The binder covers a mostly helical surface of peptidyl-lys metalloendopeptidase from Rhizoctonia solani AG-3, where exposed hydrophobic side chains lie among polar groups and flanking loops. All structures and outcomes described here are computed, and none has been tested by experiment.

Target sequence: MRELSLATATRPISSLSKSSTFRKRNLLFESCTDDQQSSITGAATLANAMVEHANKELNAPTVKKVHSRYQTWFGHYDQLRHHIVKKHFLSLSGQATTFTYDCGTCPSKFGSSNAWMYAYAQTHPDTAKEMYLCEGFWKRPRHNADSKPALLVNALSRFPEYGGTTDYYITPTEVEKLAAHNPEGAIQNAENYKRL

Starting binder sequence: MTPEEKKEHFKKLFKNAGQIVAEFLKENPPKTPEEARELLDKRMKHFKENFAKGNPEVKPEDLDKIYNEAMKEFIEEIKK

Structure prediction before any mutation:
């Protein structure tokens, strides 16, 4: 089975940032229908909950147990590597609902026929947080490892502030093997983060 | 992304990752400074190697230059 976040869009950073006023809400939308806004709100809320679950798992003694969820996705316990993963998930706390979600840029740029991916763009520099949602996002279910909220956790981890992961390996089998054989790679792979 | 954009991206990623490692080693110092340096070097080499595998169009020389410059900063951070 193949995860279809095949390629992150490699857009140059091109910020058409809309200003935020002092009283701006955390979760904002650009070019999203009302139905899309509702779906994103649910997904972002669930993504924040997934991150809090991961934070609890990361602080539990089970991280040292063989076959734990931690070791399944990040490999055998190592104090420094565990610290790095904890720092990344801590930085993700609450962040999914602080982004501006753009529904229009990806379809207009990539069309619909091969839009199996989401795209992220780092809008520089100041504090702008934007995520571009592509065709493949809307097909994802509400729950489980391939869900909309899981995809948001994957995408958020790619931001340098939150982990700076990339998309080297996608399938559960590949990701599990990565953790078992190259844990240093697992802590840099976005799919490993969404599965915890 | 162009190769130049990938280099700048690596620089940001590498600095963020190395800072986390340096802060950890400062707060959890190994027995000797040489051990701290070895740990830092080993971890950051893995980071560079994994990036290079996924981004073959970026020249190794460019990654090495970024590595060497940033490592000086991390080593100074550990000493403080």
């Amino acid at each position: 089975m193949r995860e279809l976040s095949l390629a992150t869009a490699t857009r140059p950073i091109s910020s058409l940032s809309k200003s935020s006023t002092f009283r701006k809400r955390n979760l904002l939308f650009e070019s999203c229908t009302d139905d899309q806004q509702s779906s994103i709100t649910g997904a972002a809320t669930l993504a924040n909950a997934m991150v809090e679950h991961a934070n609890k798992e990361l602080n539990a003694p089970t991280v040292k147990k063989v076959h734990s969820r931690y070791q399944t996705w990040f490999g055998h316990y190592d104090q420094l590597r565990h610290h790095i993963v904890k720092k990344h998930f801590l930085s993700l706390s609450g962040q999914a609902t602080t982004f501006t979600y753009d529904c229009g840029t990806c379809p207009s740029k990539f069309g619909s026929s091969n839009a199996w991916m989401y795209a992220y763009a780092q809008t520089h520099p100041d504090t702008a947080k934007e995520m571009y949602l592509c065709e493949g996002f809307w097909k994802r279910p509400r729950h489980n490892a391939d869900s909309k909220p899981a995809l948001l956790v994957n995408a958020l981890s790619r931001f340098p502030e939150y982990g700076g992961t990339t998309d080297y390996y996608i399938t559960p089998t590949e990701v599990e093997k990565l953790a078992a054989h190259n844990p240093e790679g697992a802590i840099q792979n976005a799919e490993n983060y969404k599965r915890l | 992304m162009t190769p130049e954009e990938k280099k700048e991206h690596f620089k940001k990623l590498f600095k963020n990752a190395g800072q986390i490692v340096a802060e950890f080693l400062k707060e959890n110092p190994p027995k000797t400074p040489e051990e701290a340096r070895e740990l830092l070097d080993k971890r950051m080499k893995h980071f560079k190697e994994n990036f290079a595998k996924g981004n073959p169009e970026v020249k190794p020389e460019d990654l090495d230059k970024i590595y060497n410059e940033a490592m000086k900063e991390f080593i100074e951070e550990i000493k403080k």

The binder has two helices. The first lies along the target's Gln79 to Lys87 and reaches the region around Pro160, while the second faces the target's Tyr168, Glu184 and Gln188. Mutations always refer to the binder, and each variant is built from and compared with the best design so far.

## Variant 1: M1Q

Met1, at the binder's tip, has no lasting contact with the target. Predicted affinity is about the same with glutamine, which only grazes the target's Thr8 and Thr123. The starting design is kept.

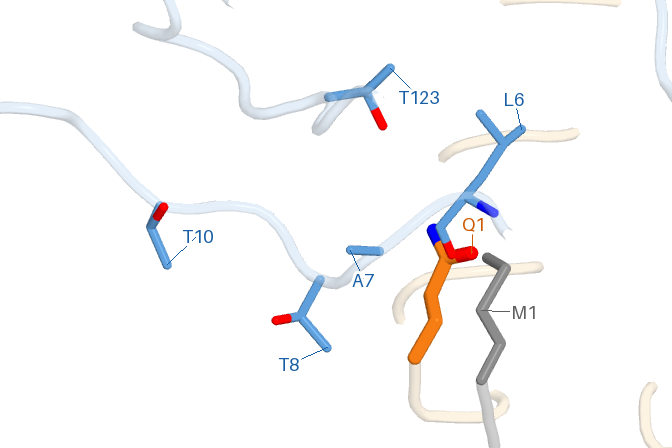
M1Q near target Thr8 and Thr123, with the old side chain gray, the new one orange and target residues blue. Throughout, dashed lines are the polar contacts of just the one model drawn; a bond that most other predictions lack is treated as absent in the text.

## Variant 2: F14Y/H46L

Phe14 makes no stable target contact, and His46 rests against the target's Glu184. The calculation shows no real preference, so neither mutation is retained. Tyr14 also stays out of the interface, while Leu46 takes over the histidine's contact.

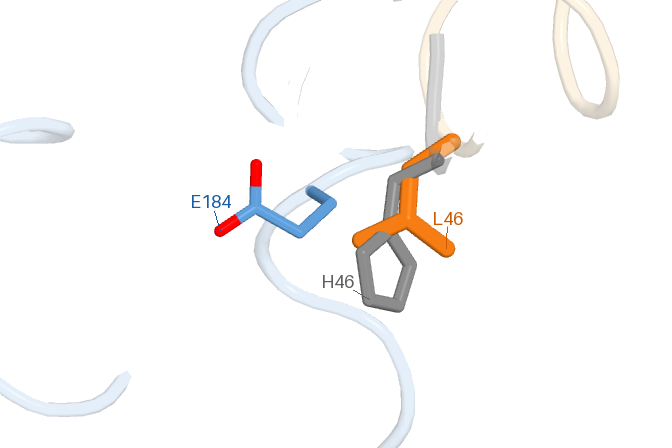
H46L beside target Glu184.

## Variant 3: K12T/F24M

Lys12 brushes the target's His124, and Phe24 lies against its Gln79, Leu80 and His83. This variant is strongly disfavored by the calculation. It cannot be placed reliably on the target. Exchanging a flat ring for a flexible chain may be costly, but the two mutations are not separated.

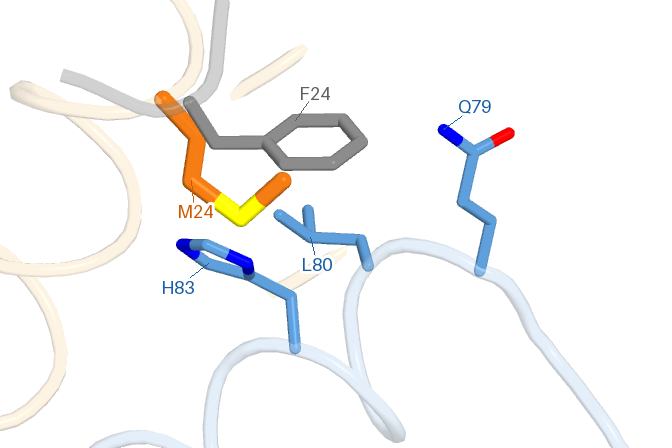
F24M with target Gln79, Leu80 and His83.

## Variant 4: G54N

Gly54, in the second helix, makes only glancing contact with the target's Tyr168. Predicted affinity is higher with asparagine, and this becomes the best design so far. The binder shifts and Asn54 settles against the tyrosine, probably supplying contact surface that glycine lacks.

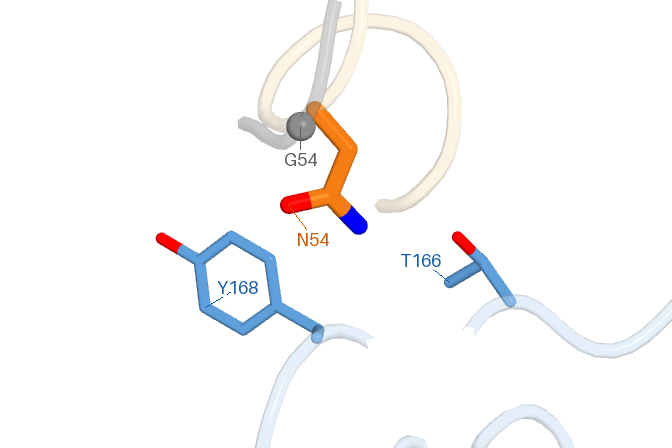
G54N near target Thr166 and Tyr168.

## Variant 5: H9V

His9 leans on the target's Pro160. Valine leaves the predicted stability of the complex essentially unchanged and is not adopted. It scarcely reaches the target's Thr123 and Pro160, but new contacts elsewhere, including a salt bridge from binder Glu23 to target Lys87, may compensate.

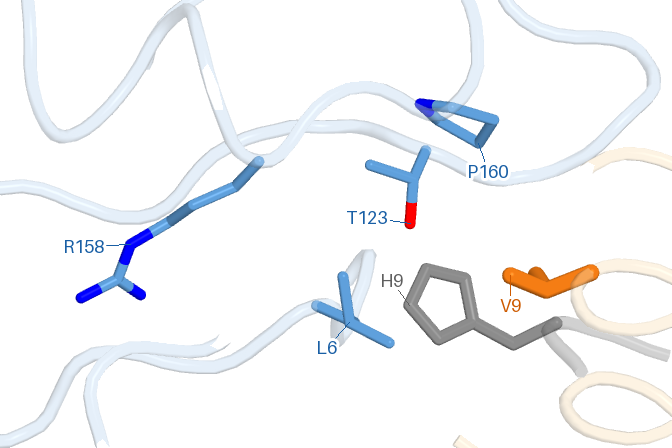
H9V near target Thr123 and Pro160.

## Variant 6: F24L/R43A

Phe24 covers the target's Gln79, Leu80 and His83, while Arg43 contacts its Leu80 and forms salt bridges with its Asp78 and Glu184. The variant is expected to be a far weaker binder. No dependable binding arrangement emerges, which could reflect the missing ring, the missing charge or both.

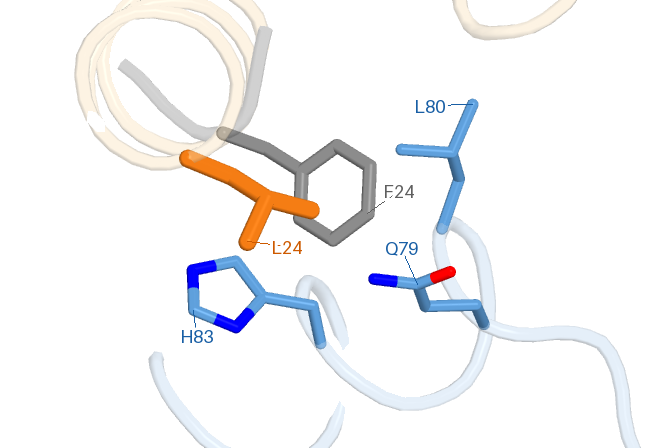
F24L with target Gln79, Leu80 and His83.

## Variant 7: K12Y/I20V

Lys12 now touches the target's Pro160, and Ile20 sits against its Ile84 and Lys87. Together the mutations are predicted to destabilize the complex greatly. Tyr12 adds the target's Pro125 and Val20 keeps the isoleucine's partners, but binder His9 and Asn16 lose hold of Pro160. Either the bulkier ring or the shorter valine might disturb the seating of the first helix.

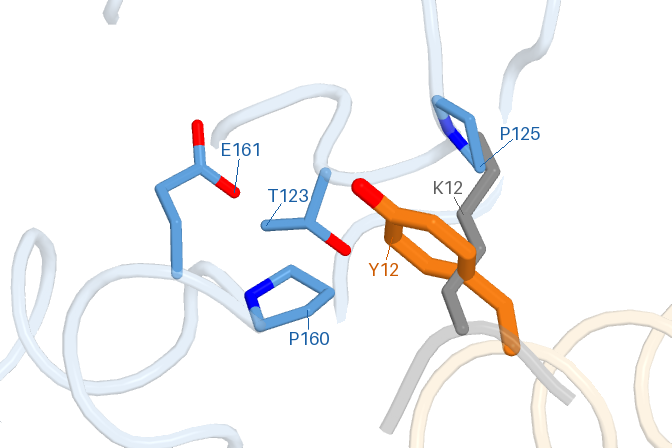
K12Y near target Pro125 and Pro160.

## Variant 8: E23D/F47L

Glu23 has no persistent target partner, and Phe47 only skims the target's Gln188. The calculation strongly favors this pair, and both mutations are carried forward.

Asp23 makes no lasting contact, whereas Leu47 fits against Gln188. Binder Arg43 trades its salt bridge to target Glu184 for a hydrogen bond to Gln188, and binder Asn28 gains one to target Gln79. The smaller leucine may let the second helix seat better, although its effect is not isolated.

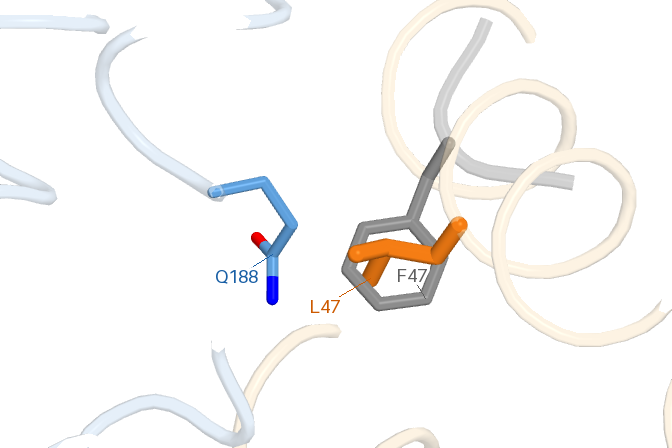
F47L beside target Gln188.

## Variant 9: L13P/N50S

Leu13 lies over the target's Gly164, and Asn50 touches and hydrogen-bonds to its Tyr168. Predicted affinity is lower, so the pair is dropped. The binder moves, and Ser50 finds hydrogen bonds to target Gly164, Tyr168 and Gln188. Pro13 meets target Pro160, but binder His9, Lys12 and Asn16 all release it. Proline lacks a backbone amide hydrogen and may distort the helix.

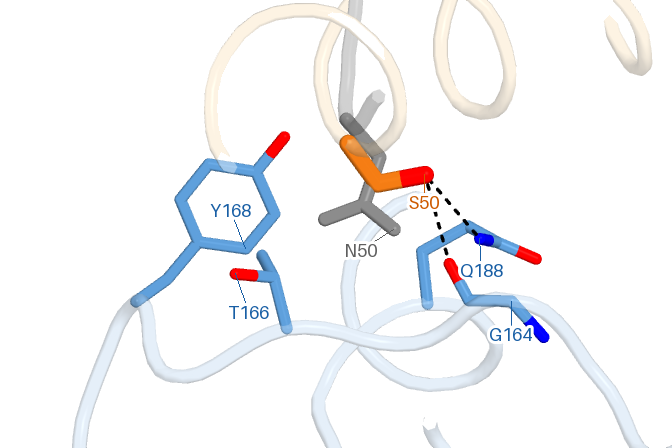
N50S near target Gly164, Thr166, Tyr168 and Gln188, with the old binder laid onto the new pose.

## Variant 10: E8A/I20E

Glu8 has no regular target contact, while Ile20 meets the target's Ile84 and Lys87. A much weaker binder is expected from this combination. Ala8 remains uninvolved, and Glu20 hydrogen-bonds to target His88 while still touching Ile84. Placing a charge against that hydrophobic side chain plausibly costs more than the bond returns.

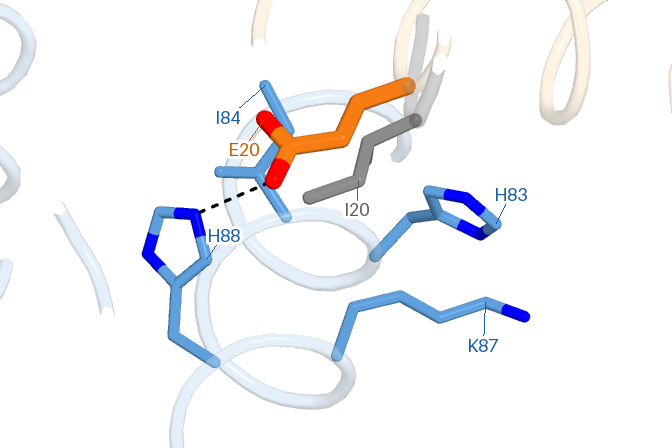
I20E among target Ile84, Lys87 and His88.

## Variant 11: R43Q/N50H

Arg43 contacts the target's Ile84 and Ile187 and hydrogen-bonds to its Gln188, while Asn50 bonds to its Tyr168. Predicted affinity hardly moves, and the best design so far stands. Gln43 lies against target Leu80 and Ile84 and hydrogen-bonds to Glu184, and His50 bonds to target Thr166. A positive charge at position 43 thus appears dispensable, at least alongside His50.

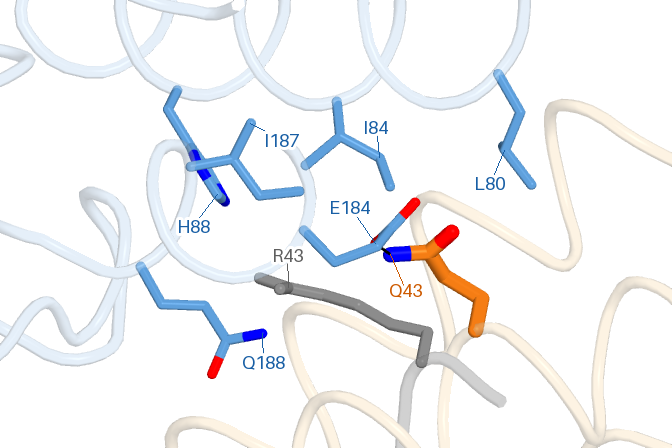
R43Q among target Leu80, Ile84, Glu184 and Gln188.

## Variant 12: L13F

Leu13 contacts the target's Gly164. Phenylalanine alone is predicted to destabilize the complex severely. The ring spreads over target Gly163 and Gly164, the binder shifts, and its Arg43 leaves target Ile84 and Gln188 for Leu80 and Glu184. There is probably too little room for an aromatic ring so close to the loop's backbone.

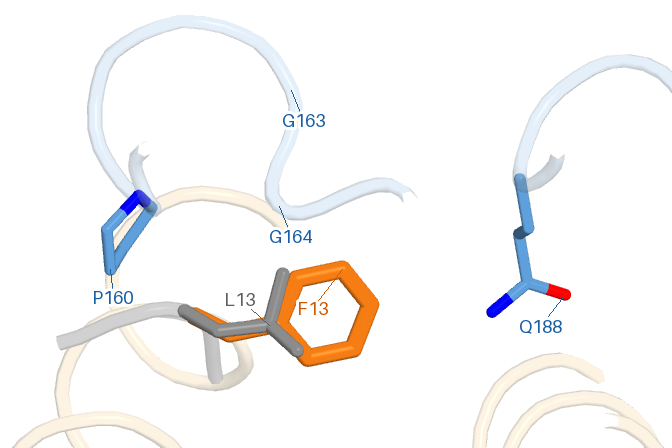
L13F near target Pro160, Gly163 and Gly164.

## Variant 13: I20L/F24W

Ile20 touches the target's Ile84 and Lys87, and Phe24 its Gln79, Leu80 and His83. Predicted affinity falls sharply. Trp24 keeps the same neighbors, but Leu20 loses Ile84, and the hydrogen bonds from binder Asn28 to target Gln79 and from binder Arg43 to target Gln188 disappear. Both replacements are hydrophobic, so shape seems to matter here as well.

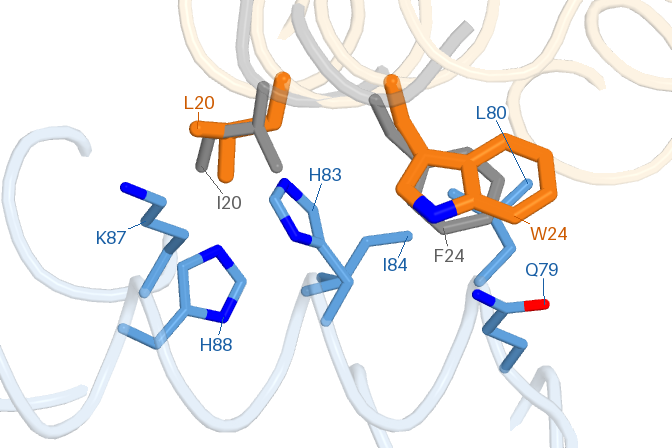
I20L/F24W with target Gln79, Leu80, His83, Ile84 and Lys87.

## Variant 14: H46F/N50L

His46 rests on the target's Glu184, and Asn50 hydrogen-bonds to its Tyr168. This variant is expected to be a stronger binder and becomes the best design so far. Phe46 extends over target Glu184 and Gly185, while Leu50 nestles against Tyr168 and Gln188. Added nonpolar contact apparently outweighs the lost hydrogen bond.

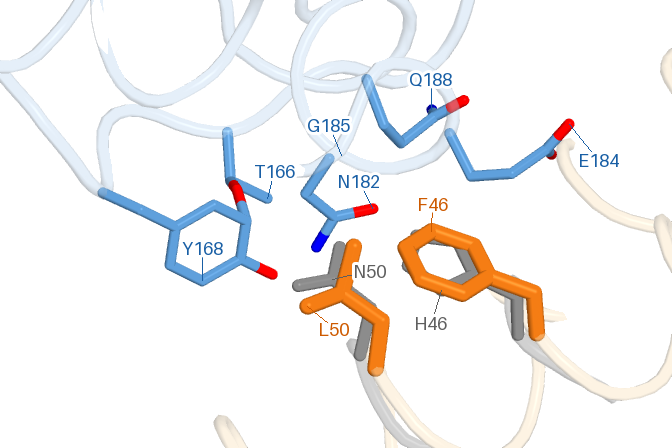
H46F/N50L near target Tyr168, Glu184, Gly185 and Gln188.

## Variant 15: F46L/A52M

Phe46 spans the target's Glu184 and Gly185, whereas Ala52 has no steady partner. The calculation is largely indifferent, and the pair is set aside. Met52 stays clear of the target, Leu46 keeps only Glu184, and binder Lys42 gains a salt bridge to that glutamate. As in variant 2, position 46 seems tolerant.

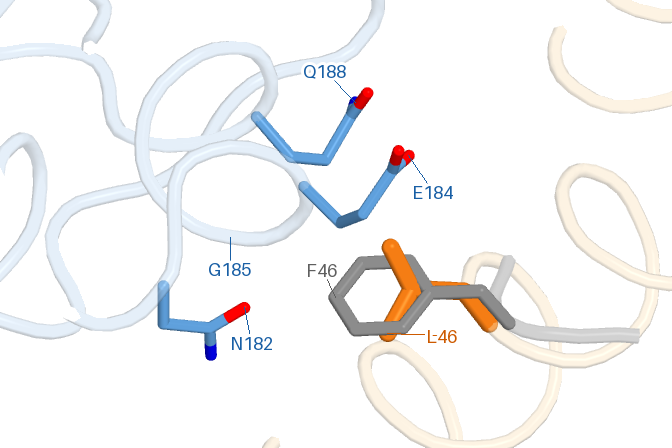
F46L beside target Glu184 and Gly185.

## Variant 16: I20Q/R43S

Ile20 contacts the target's His83, Ile84 and Lys87, while Arg43 touches its Ile84 and hydrogen-bonds to its Gln188. These mutations are heavily disfavored by the calculation. Gln20 bonds to target His88 and Gly163, Ser43 hardly reaches the surface, and the displaced binder loses contacts with target Pro160. Poorer hydrophobic coverage of Ile84 is a possible cause.

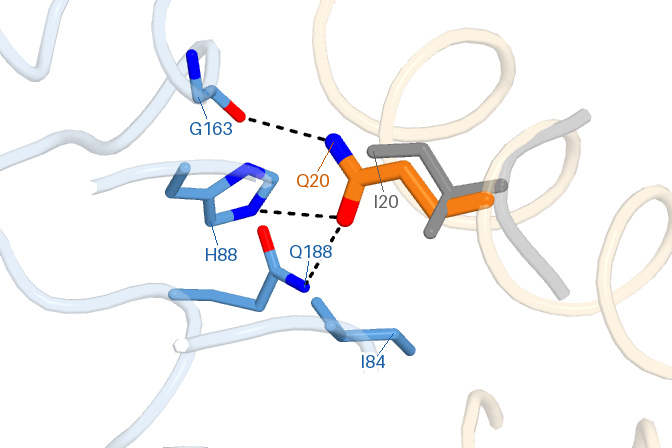
I20Q near target Ile84, His88 and Gly163, with the old binder laid onto the new pose.

## Variant 17: H9D/F24V

His9 adjoins the target's Pro160, and Phe24 covers its Gln79, Leu80 and His83. Predicted affinity is far lower. The binder has no trustworthy placement, so contacts cannot explain the result. Since position 9 tolerated valine, suspicion falls on the lost phenylalanine, though the new negative charge may also contribute.

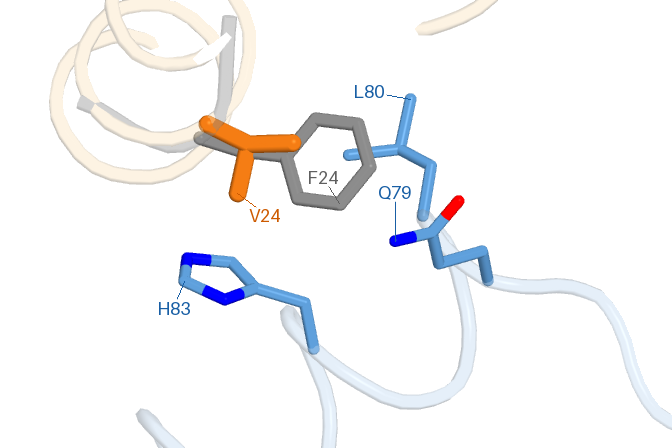
F24V with target Gln79, Leu80 and His83, the variant laid onto the earlier design's pose.

## The resulting design

The best design overall is variant 14, which carries E23D/H46F/F47L/N50L/G54N. Its interface is modelled with confidence, and its predicted affinity is far higher than that of the starting binder.

Final binder sequence: MTPEEKKEHFKKLFKNAGQIVADFLKENPPKTPEEARELLDKRMKFLKELFAKNNPEVKPEDLDKIYNEAMKEFIEEIKK

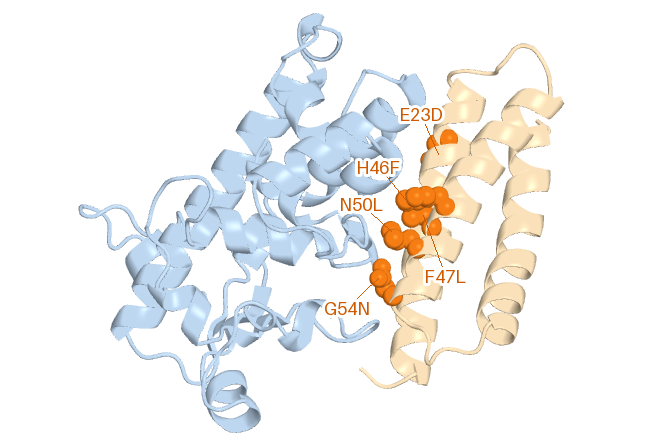
The final complex, with the target pale blue, the binder pale orange and side chains that differ from the start as orange spheres.

On the first helix, the predictions favor keeping Ile20 against the target's Ile84 and Lys87, and Phe24 against its Gln79, Leu80 and His83. Every variant altering either position is strongly disfavored, although each also carries another mutation. They likewise favor Leu13 over the target's Gly164, with binder Asn16 hydrogen-bonded to the backbone of target Pro160.

On the second helix, the favored design places leucines at positions 47 and 50 against the target's Gln188, with Leu50 and Asn54 meeting its Tyr168. Position 46 accepts phenylalanine or leucine beside target Glu184. Position 43 appears to suit a long polar side chain, either arginine or glutamine.

The predictions argue against a bulky ring or proline at position 13, polar groups at position 20, and probably very short side chains at position 43. Overall, they favor close, well-shaped nonpolar contact over new hydrogen bonds gained at its expense.